The target is a bacterial catechol 2,3-dioxygenase.

Target sequence: MKKSFIKKIDHLVLTTSDCNRFLDFYEKLGFIIKKEIHRAEMFAGDFKINVHYLGNELQPHALNVQVGSGDLCFEISGDLMEFKEFIEKQGIVVEEGIVCRHGVVGEMYSIYLRDPEGNLLEFSSYDIEKNIHY

Starting minibinder sequence: SRERIRELREIIEQYEELIEELEESAANGETELVIEMPGKKTILYVDLQNPEDVEGARQELENEIAKLKEELAAQ

Computed backbone of the complex, before any changes:
Amino acid sequence: MKKSFIKKIDHLVLTTSDCNRFLDFYEKLGFIIKKEIHRAEMFAGDFKINVHYLGNELQPHALNVQVGSGDLCFEISGDLMEFKEFIEKQGIVVEEGIVCRHGVVGEMYSIYLRDPEGNLLEFSSYDIEKNIHY
Amino acid sequence: SRERIRELREIIEQYEELIEELEESAANGETELVIEMPGKKTILYVDLQNPEDVEGARQELENEIAKLKEELAAQ
């Protein structure tokens, strides 16, 4: 993929009907939360997720806003098993994984979980040698 | 442990000081306050000219104190 005007995803939007529960969950995943009365931002690595509150979405927004329709994959830094153990100690249920998948770079290993709205979250590592041994 | 008890008490004190700062800043007619919540990865951006936002921020800080006091009592 060379010579694209599009460089990367800068941010995404997720919508929640329960702001405190939603933001607490993402803080447990390691996001830094910037919270305002009518919106929030969640930062990780070099990207952010803007958070809209259902029924009070900032303009412009998606035409068909619905909670729980997200399906996202995050590449992690570090060891996938260590990340899995880190979040499980905080009471987060891993629905599936570790499993082999294909990402933009090639084969990767992944875990899957749900956030409080039911969005599907995948966390992946391309370090095949470490993941094969888990 | 004694170390965790000391930590919890220090964090609670920081929250109590933040509540005082919130109230003073609002009373002084300041326009905004940025609060880095102790022991968390959460930053509150408070519009001090909006009474609902000030009350919401107070409640957030008080809720955290309540959680920390509950943990302290379980030590």

All structures and binding effects described here come from computation, and none has been measured.

The first candidate puts lysine in place of the binder's Leu44, a residue of its second strand that rests against target Lys35. Predicted affinity following this mutation turns out far lower, and the binder can no longer be placed reliably on the target. A likely reason is that leucine offers a nonpolar surface to the hydrocarbon stem of Lys35, whereas lysine brings a like charge. The starting sequence remains the working design.

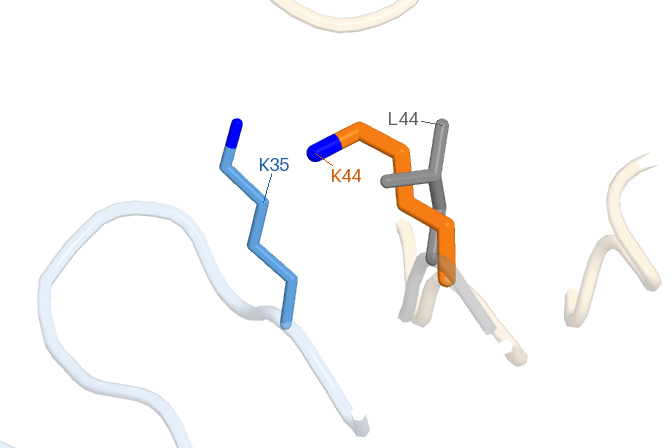
Lysine in place of Leu44 beside target Lys35, with the candidate overlaid on the earlier pose, the old side chain gray, the new one orange and target residues blue. In every panel, a dashed line is a polar contact in that particular model; the text follows the consensus of the predictions, so the two can differ.

Next comes glutamine in place of Lys41, in the binder loop leading into that strand. The lysine lies against target Glu27, and its backbone hydrogen-bonds to Glu27 and to the main chain of target Ile33. Set against the working design, the candidate is predicted to be about equivalent. Glutamine preserves these contacts and adds a hydrogen bond to the backbone of target Phe31, suggesting that a long, neutral side chain can stand in for lysine. Lys41 is retained.

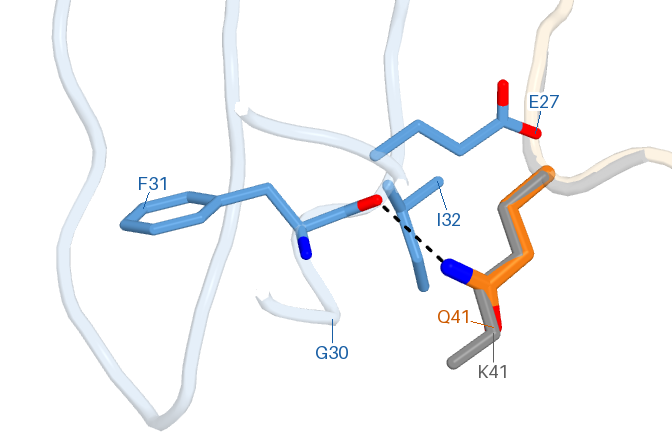
Glutamine in place of Lys41, with target Glu27, Gly30, Phe31 and Ile32.

In the binder's second helix, tyrosine is tried in place of Glu52, which only grazes target Ile37. Carrying this mutation, the binder is expected to bind less well than the working design. No dependable pose emerges, so contacts cannot explain the loss, and the glutamate stays.

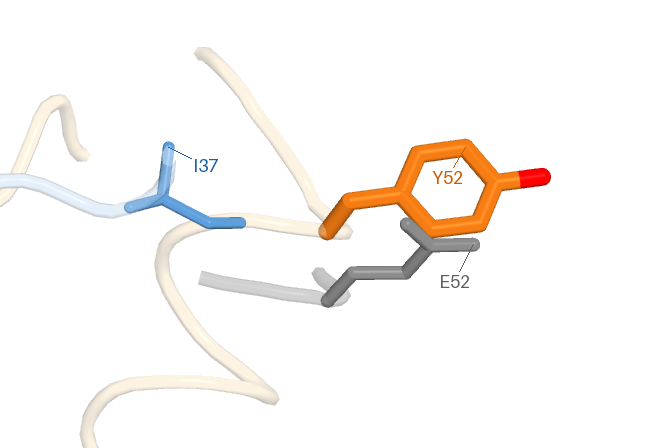
Tyrosine in place of Glu52, near target Ile37.

Another candidate has valine in place of Lys41, the loop residue that meets target Glu27 and Ile33. The computed outcome is strongly negative for binding, and the arrangement of the complex becomes uncertain. Valine is short and branches next to the backbone, so it may lack the reach or flexibility that lysine and glutamine share. It is discarded.

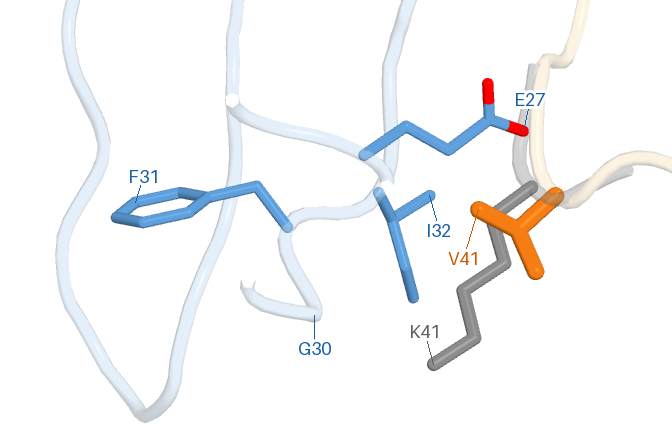
Valine in place of Lys41, with target Glu27, Gly30, Phe31 and Ile32.

Arginine is then put in place of the same Lys41, with its packing on target Glu27 and its two backbone links. Predicted affinity turns out higher. Arginine keeps those contacts, leans on target Ile32 and hydrogen-bonds to the backbone of target Gly30 and Phe31. Its guanidinium group carries several donors at the end of a long arm, which plausibly suits the exposed carbonyls of this target loop. Arg41 enters the working design.

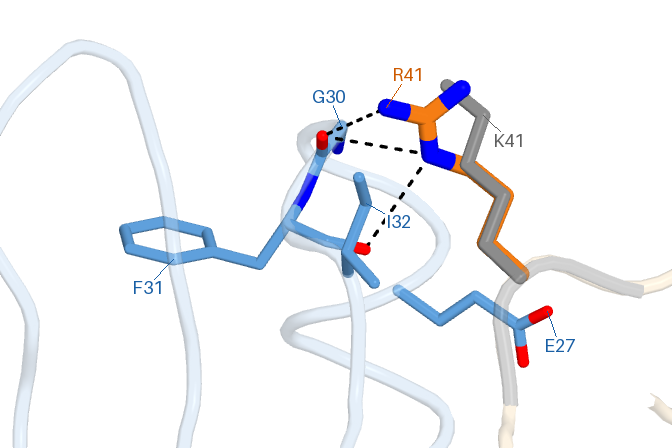
Arginine in place of Lys41, with target Glu27, Gly30, Phe31 and Ile32.

The following mutation is aspartate in place of Asn63, a residue of the binder's second helix with no lasting contact to the target. The prediction puts the candidate level with the working design. Aspartate also stays clear of the target, which probably explains why the added charge matters little, and it is not adopted.

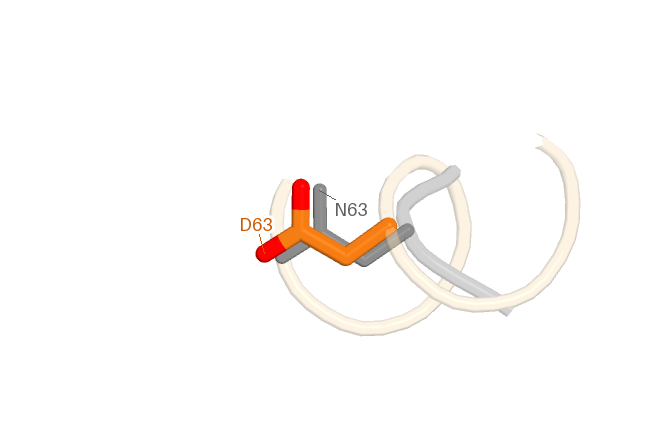
Aspartate in place of Asn63, with no target residue near enough to draw.

Proline is tried in place of the binder's Arg41, which engages target Glu27 and the stretch from Gly30 to Ile33. With this mutation, the binder is predicted to bind far worse, and the model settles on no trustworthy pose. Proline has no backbone amide hydrogen to donate, restricts the loop and lacks arginine's reach, any of which could undo this part of the interface. Arg41 stays.

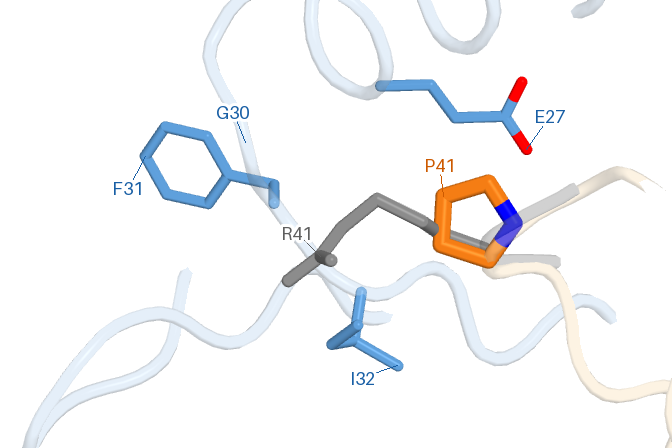
Proline in place of Arg41, with target Glu27, Gly30, Phe31 and Ile32.

One candidate combines tyrosine in place of Arg41 with threonine in place of Glu60. The arginine bonds to the backbone of target Gly30 and Phe31, while the glutamate, in the second helix, packs against target Lys35 and forms a salt bridge with it. The computed effect on binding is negative. Tyrosine holds the backbone links and the packing on target Glu27 and Ile32 but loses the bonds to Gly30 and Phe31, and threonine hardly reaches Lys35. Either loss could be responsible, and a new backbone bond from binder Thr42 to Glu27 does not compensate. Both mutations are dropped.

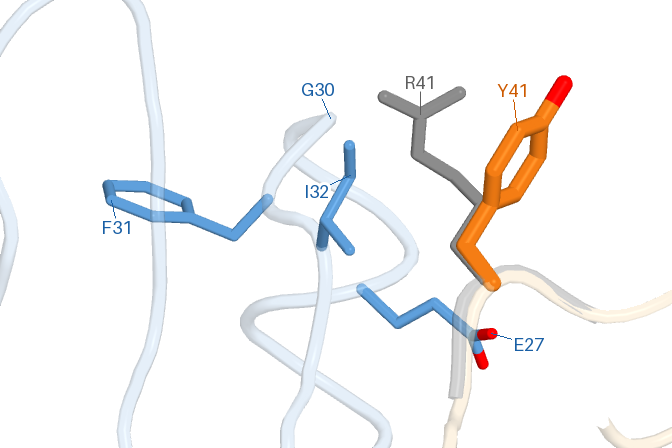
Tyrosine in place of Arg41, with target Glu27, Gly30, Phe31 and Ile32.

The next pair is isoleucine in place of Leu44 and proline in place of Glu60, replacing two binder residues that touch target Lys35. Predicted affinity turns out essentially unchanged. Isoleucine still rests on Lys35, while proline gives up the salt bridge and meets target Asn20. Elsewhere, binder Asn50 gains contact with target Ile37 and binder Gly56 makes a backbone hydrogen bond to Lys35. On the other hand, binder Glu64 approaches the like charge of target Asp24, Arg41 loses its bond to target Phe31, and binder Ile43 leaves the side of target Lys34. These shifts may roughly cancel, and the working design stands.

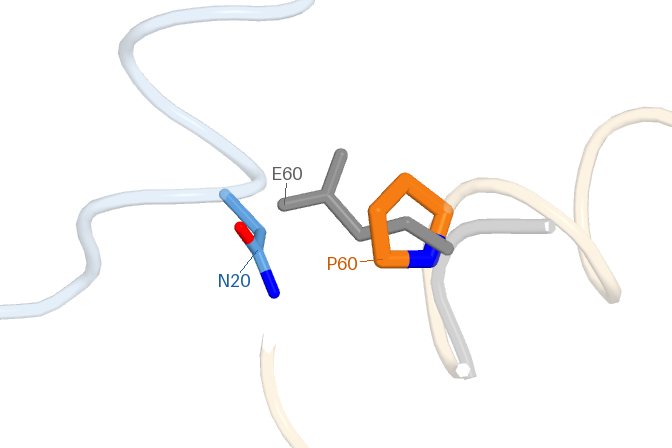
Proline in place of Glu60 near target Asn20, with the earlier binder overlaid on the new pose.

Tryptophan in place of Arg41 again alters the binder residue facing target Glu27 and Gly30 through Ile33. Relative to the working design, predicted binding is weaker. The ring lies against Glu27 and Gly30, the backbone links survive, and binder Thr42 gains a backbone bond to Glu27. The hydrogen bonds to Gly30 and Phe31 and the packing on Ile32 disappear, however, suggesting that bulk is no substitute for arginine's polar tip. Arginine is kept.

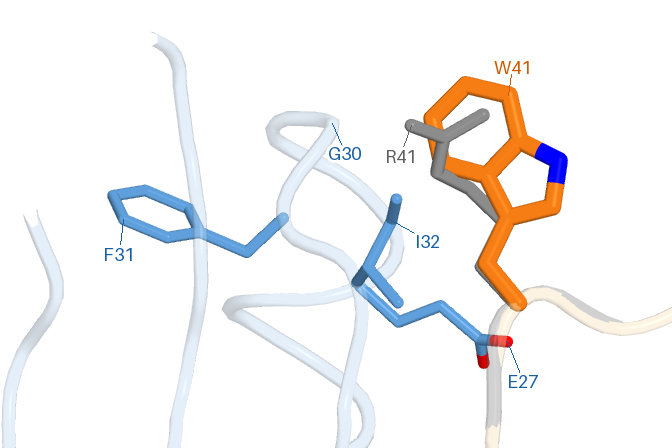
Tryptophan in place of Arg41, with target Glu27, Gly30, Phe31 and Ile32.

One position earlier in the binder's loop, arginine is tried in place of Lys40, which forms salt bridges with Asp24 and Glu27 on a target helix and packs against the latter. So modified, the binder is expected to bind better than the working design. Its partners are the same, so the contacts alone do not explain the gain, although the broad guanidinium group may span two carboxylates more comfortably than a single amino group. Arg40 is carried forward.

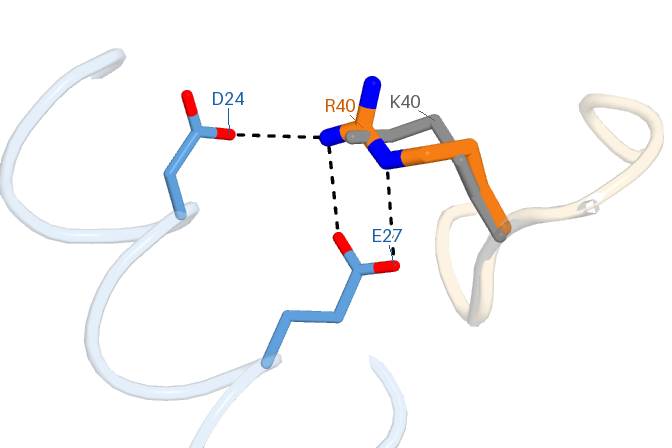
Arginine in place of Lys40, with target Asp24 and Glu27.

A further candidate has lysine in place of Arg41 and tryptophan in place of Tyr45. The arginine reaches target Gly30, Phe31 and Ile32, while the tyrosine, on the second strand, lies against target Lys34 and Glu36 and pairs its backbone with Lys35. The computed result is unfavorable for binding. Tryptophan reproduces the tyrosine's contacts, but lysine forfeits those three of arginine's. This agrees with the earlier comparison of lysine and arginine, though tryptophan's share is unknown. Neither is kept.

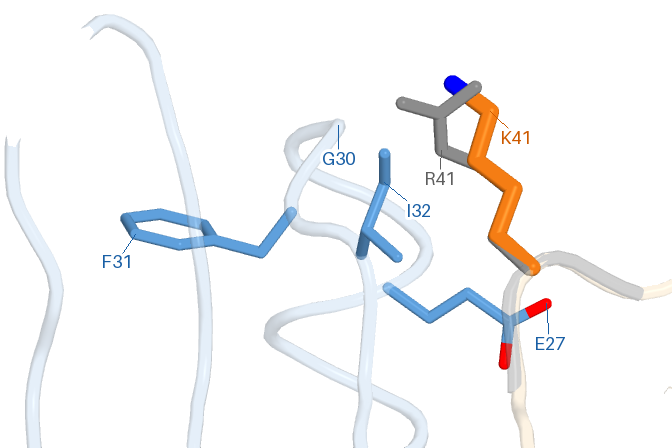
Lysine in place of Arg41, with target Glu27, Gly30, Phe31 and Ile32.

Proline in place of the binder's own Glu36 is then paired with isoleucine in place of Tyr45. The glutamate, on the first strand, has no regular target partner, whereas the tyrosine touches target Lys34, Lys35 and Glu36. Predicted affinity turns out higher. Proline makes no steady contact either, and isoleucine keeps the tyrosine's partners, so the contacts leave the gain unexplained. Isoleucine's preference for strands may help, or proline may stiffen the approach to the binding loop, but their effects cannot be separated. Both join the working design.

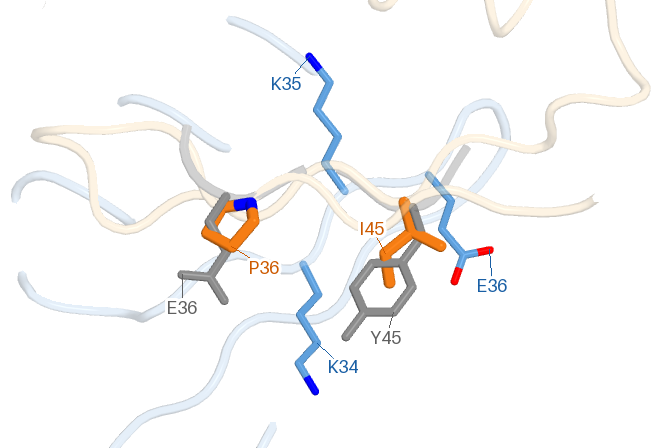
Isoleucine in place of Tyr45 and proline in place of binder Glu36, with target Lys34, Lys35 and Glu36.

Methionine in place of Arg40 changes the binder residue that bridges target Asp24 and Glu27. Compared with the working design, the candidate is predicted to be much worse. Methionine still packs on Glu27, and binder Thr42 picks up a backbone bond to that residue, but both salt bridges are gone. Since lysine and arginine each make them, positive charge appears to be what this acidic patch requires. Arg40 remains.

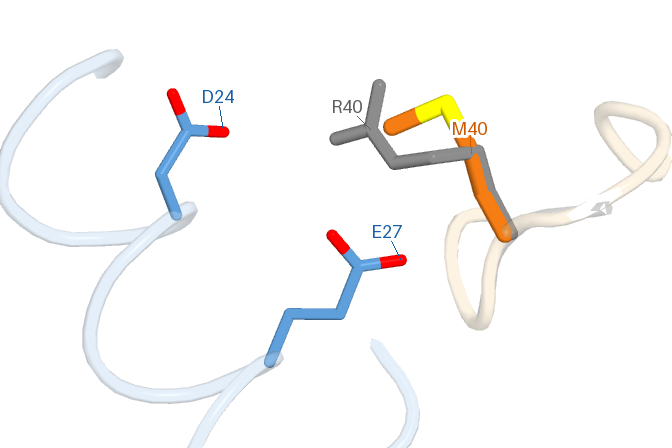
Methionine in place of Arg40, with target Asp24 and Glu27.

The next candidate carries lysine in place of Ile43 and aspartate in place of Glu52. The isoleucine pairs its backbone with target Ile33 and Lys35 and rests against target Lys34, and the glutamate now packs on target Ile37. With both mutations, the binder is expected to bind more weakly. Lysine maintains the isoleucine's contacts but sets a positive charge beside Lys34, while the shorter aspartate only skims Ile37. Either might cost affinity, and the pair is set aside.

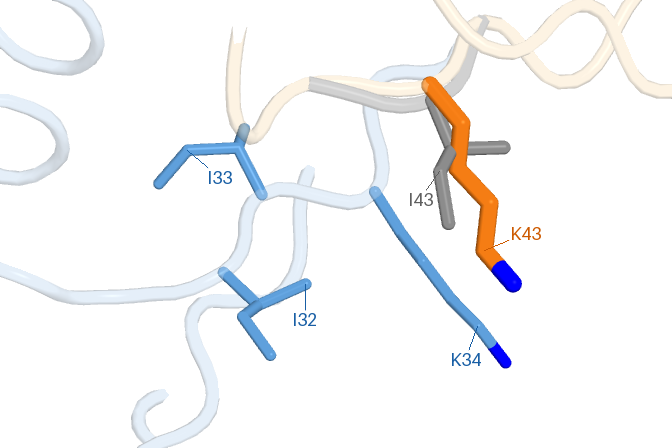
Lysine in place of Ile43, with target Ile32, Ile33 and Lys34.

Aspartate in place of Glu52, the binder residue lying against target Ile37, is then tested alone. The computed outcome is flat for binding, although the contact with Ile37 again fades. This points to Lys43 as the main liability in the preceding pair, perhaps through repulsion from target Lys34 or a lower preference for strands. Glu52 is left as it is.

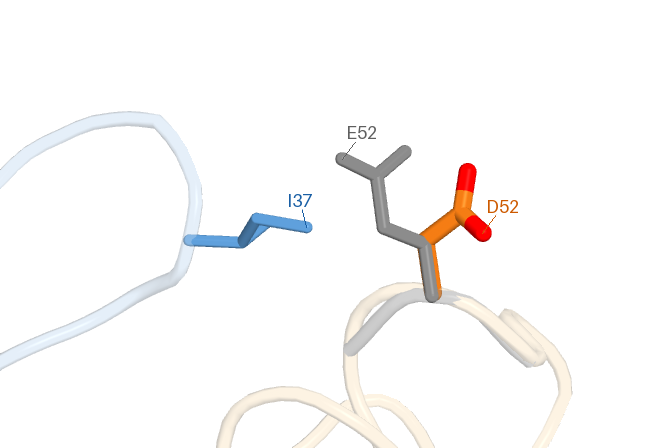
Aspartate in place of Glu52, near target Ile37.

Isoleucine in place of Thr42 is combined with serine in place of Asp53. The threonine, on the binder's second strand, hydrogen-bonds to target Glu27 and packs on target Ile33, while the aspartate, in the second helix, touches target Ile37. Predicted affinity following these mutations turns out higher. Isoleucine trades the hydrogen bond for packing on both Glu27 and Ile33, serine stays against Ile37, and binder Glu52 gains a hydrogen bond to target His38. Better nonpolar packing, removal of a charge beside Ile37 and the new bond could all contribute, so neither mutation can take sole credit. Both are adopted.

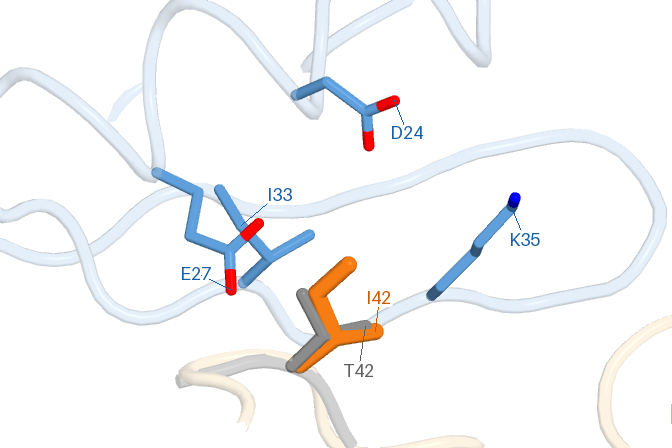
Isoleucine in place of Thr42, with target Asp24, Glu27, Ile33 and Lys35.

This last candidate is the best overall, with a confidently modelled interface and predicted binding far better than that of the starting sequence. It carries Pro36, Arg40, Arg41, Ile42, Ile45 and Ser53.

Final sequence: SRERIRELREIIEQYEELIEELEESAANGETELVIPMPGRRIILIVDLQNPESVEGARQELENEIAKLKEELAAQ

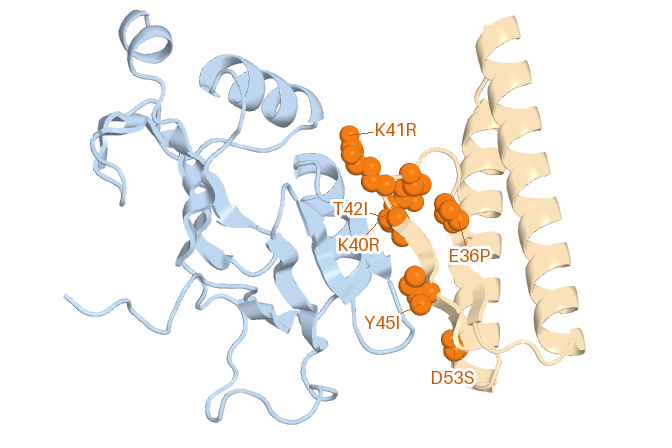
The whole final complex, with the target pale blue, the binder pale orange and the side chains that differ from the start as orange spheres.

For this target, the predictions favor a binder whose residues 41, 43 and 45 pair their backbone with target Ile33 and Lys35. Position 40 needs a positive charge, preferably arginine, for target Asp24 and Glu27. Position 41 does best with arginine too, although the final model shows it packing on target Glu27 and Gly30 without its earlier hydrogen bonds to Gly30 and Phe31. Along the strand, the favored side chains are aliphatic: isoleucine at 42 against target Ile33, at 43 against Lys34 and at 45 against Glu36, with leucine at 44 against Lys35. The support for Ile42 and Ile45 comes only from paired mutations, as does that for Ser53 and for Pro36, which lies outside the interface.

The binder's second helix seems more tolerant. Glu52 and Ser53 cover target Ile37, Glu52 also reaches target His38, and Glu60 makes a salt bridge to target Lys35 that may be dispensable when other contacts compensate. The predictions argue against losing the charge at 40, against valine, proline or a large aromatic ring at 41, against tyrosine at 52, and against lysine at 44 or, probably, 43, where it would face the target's own lysines.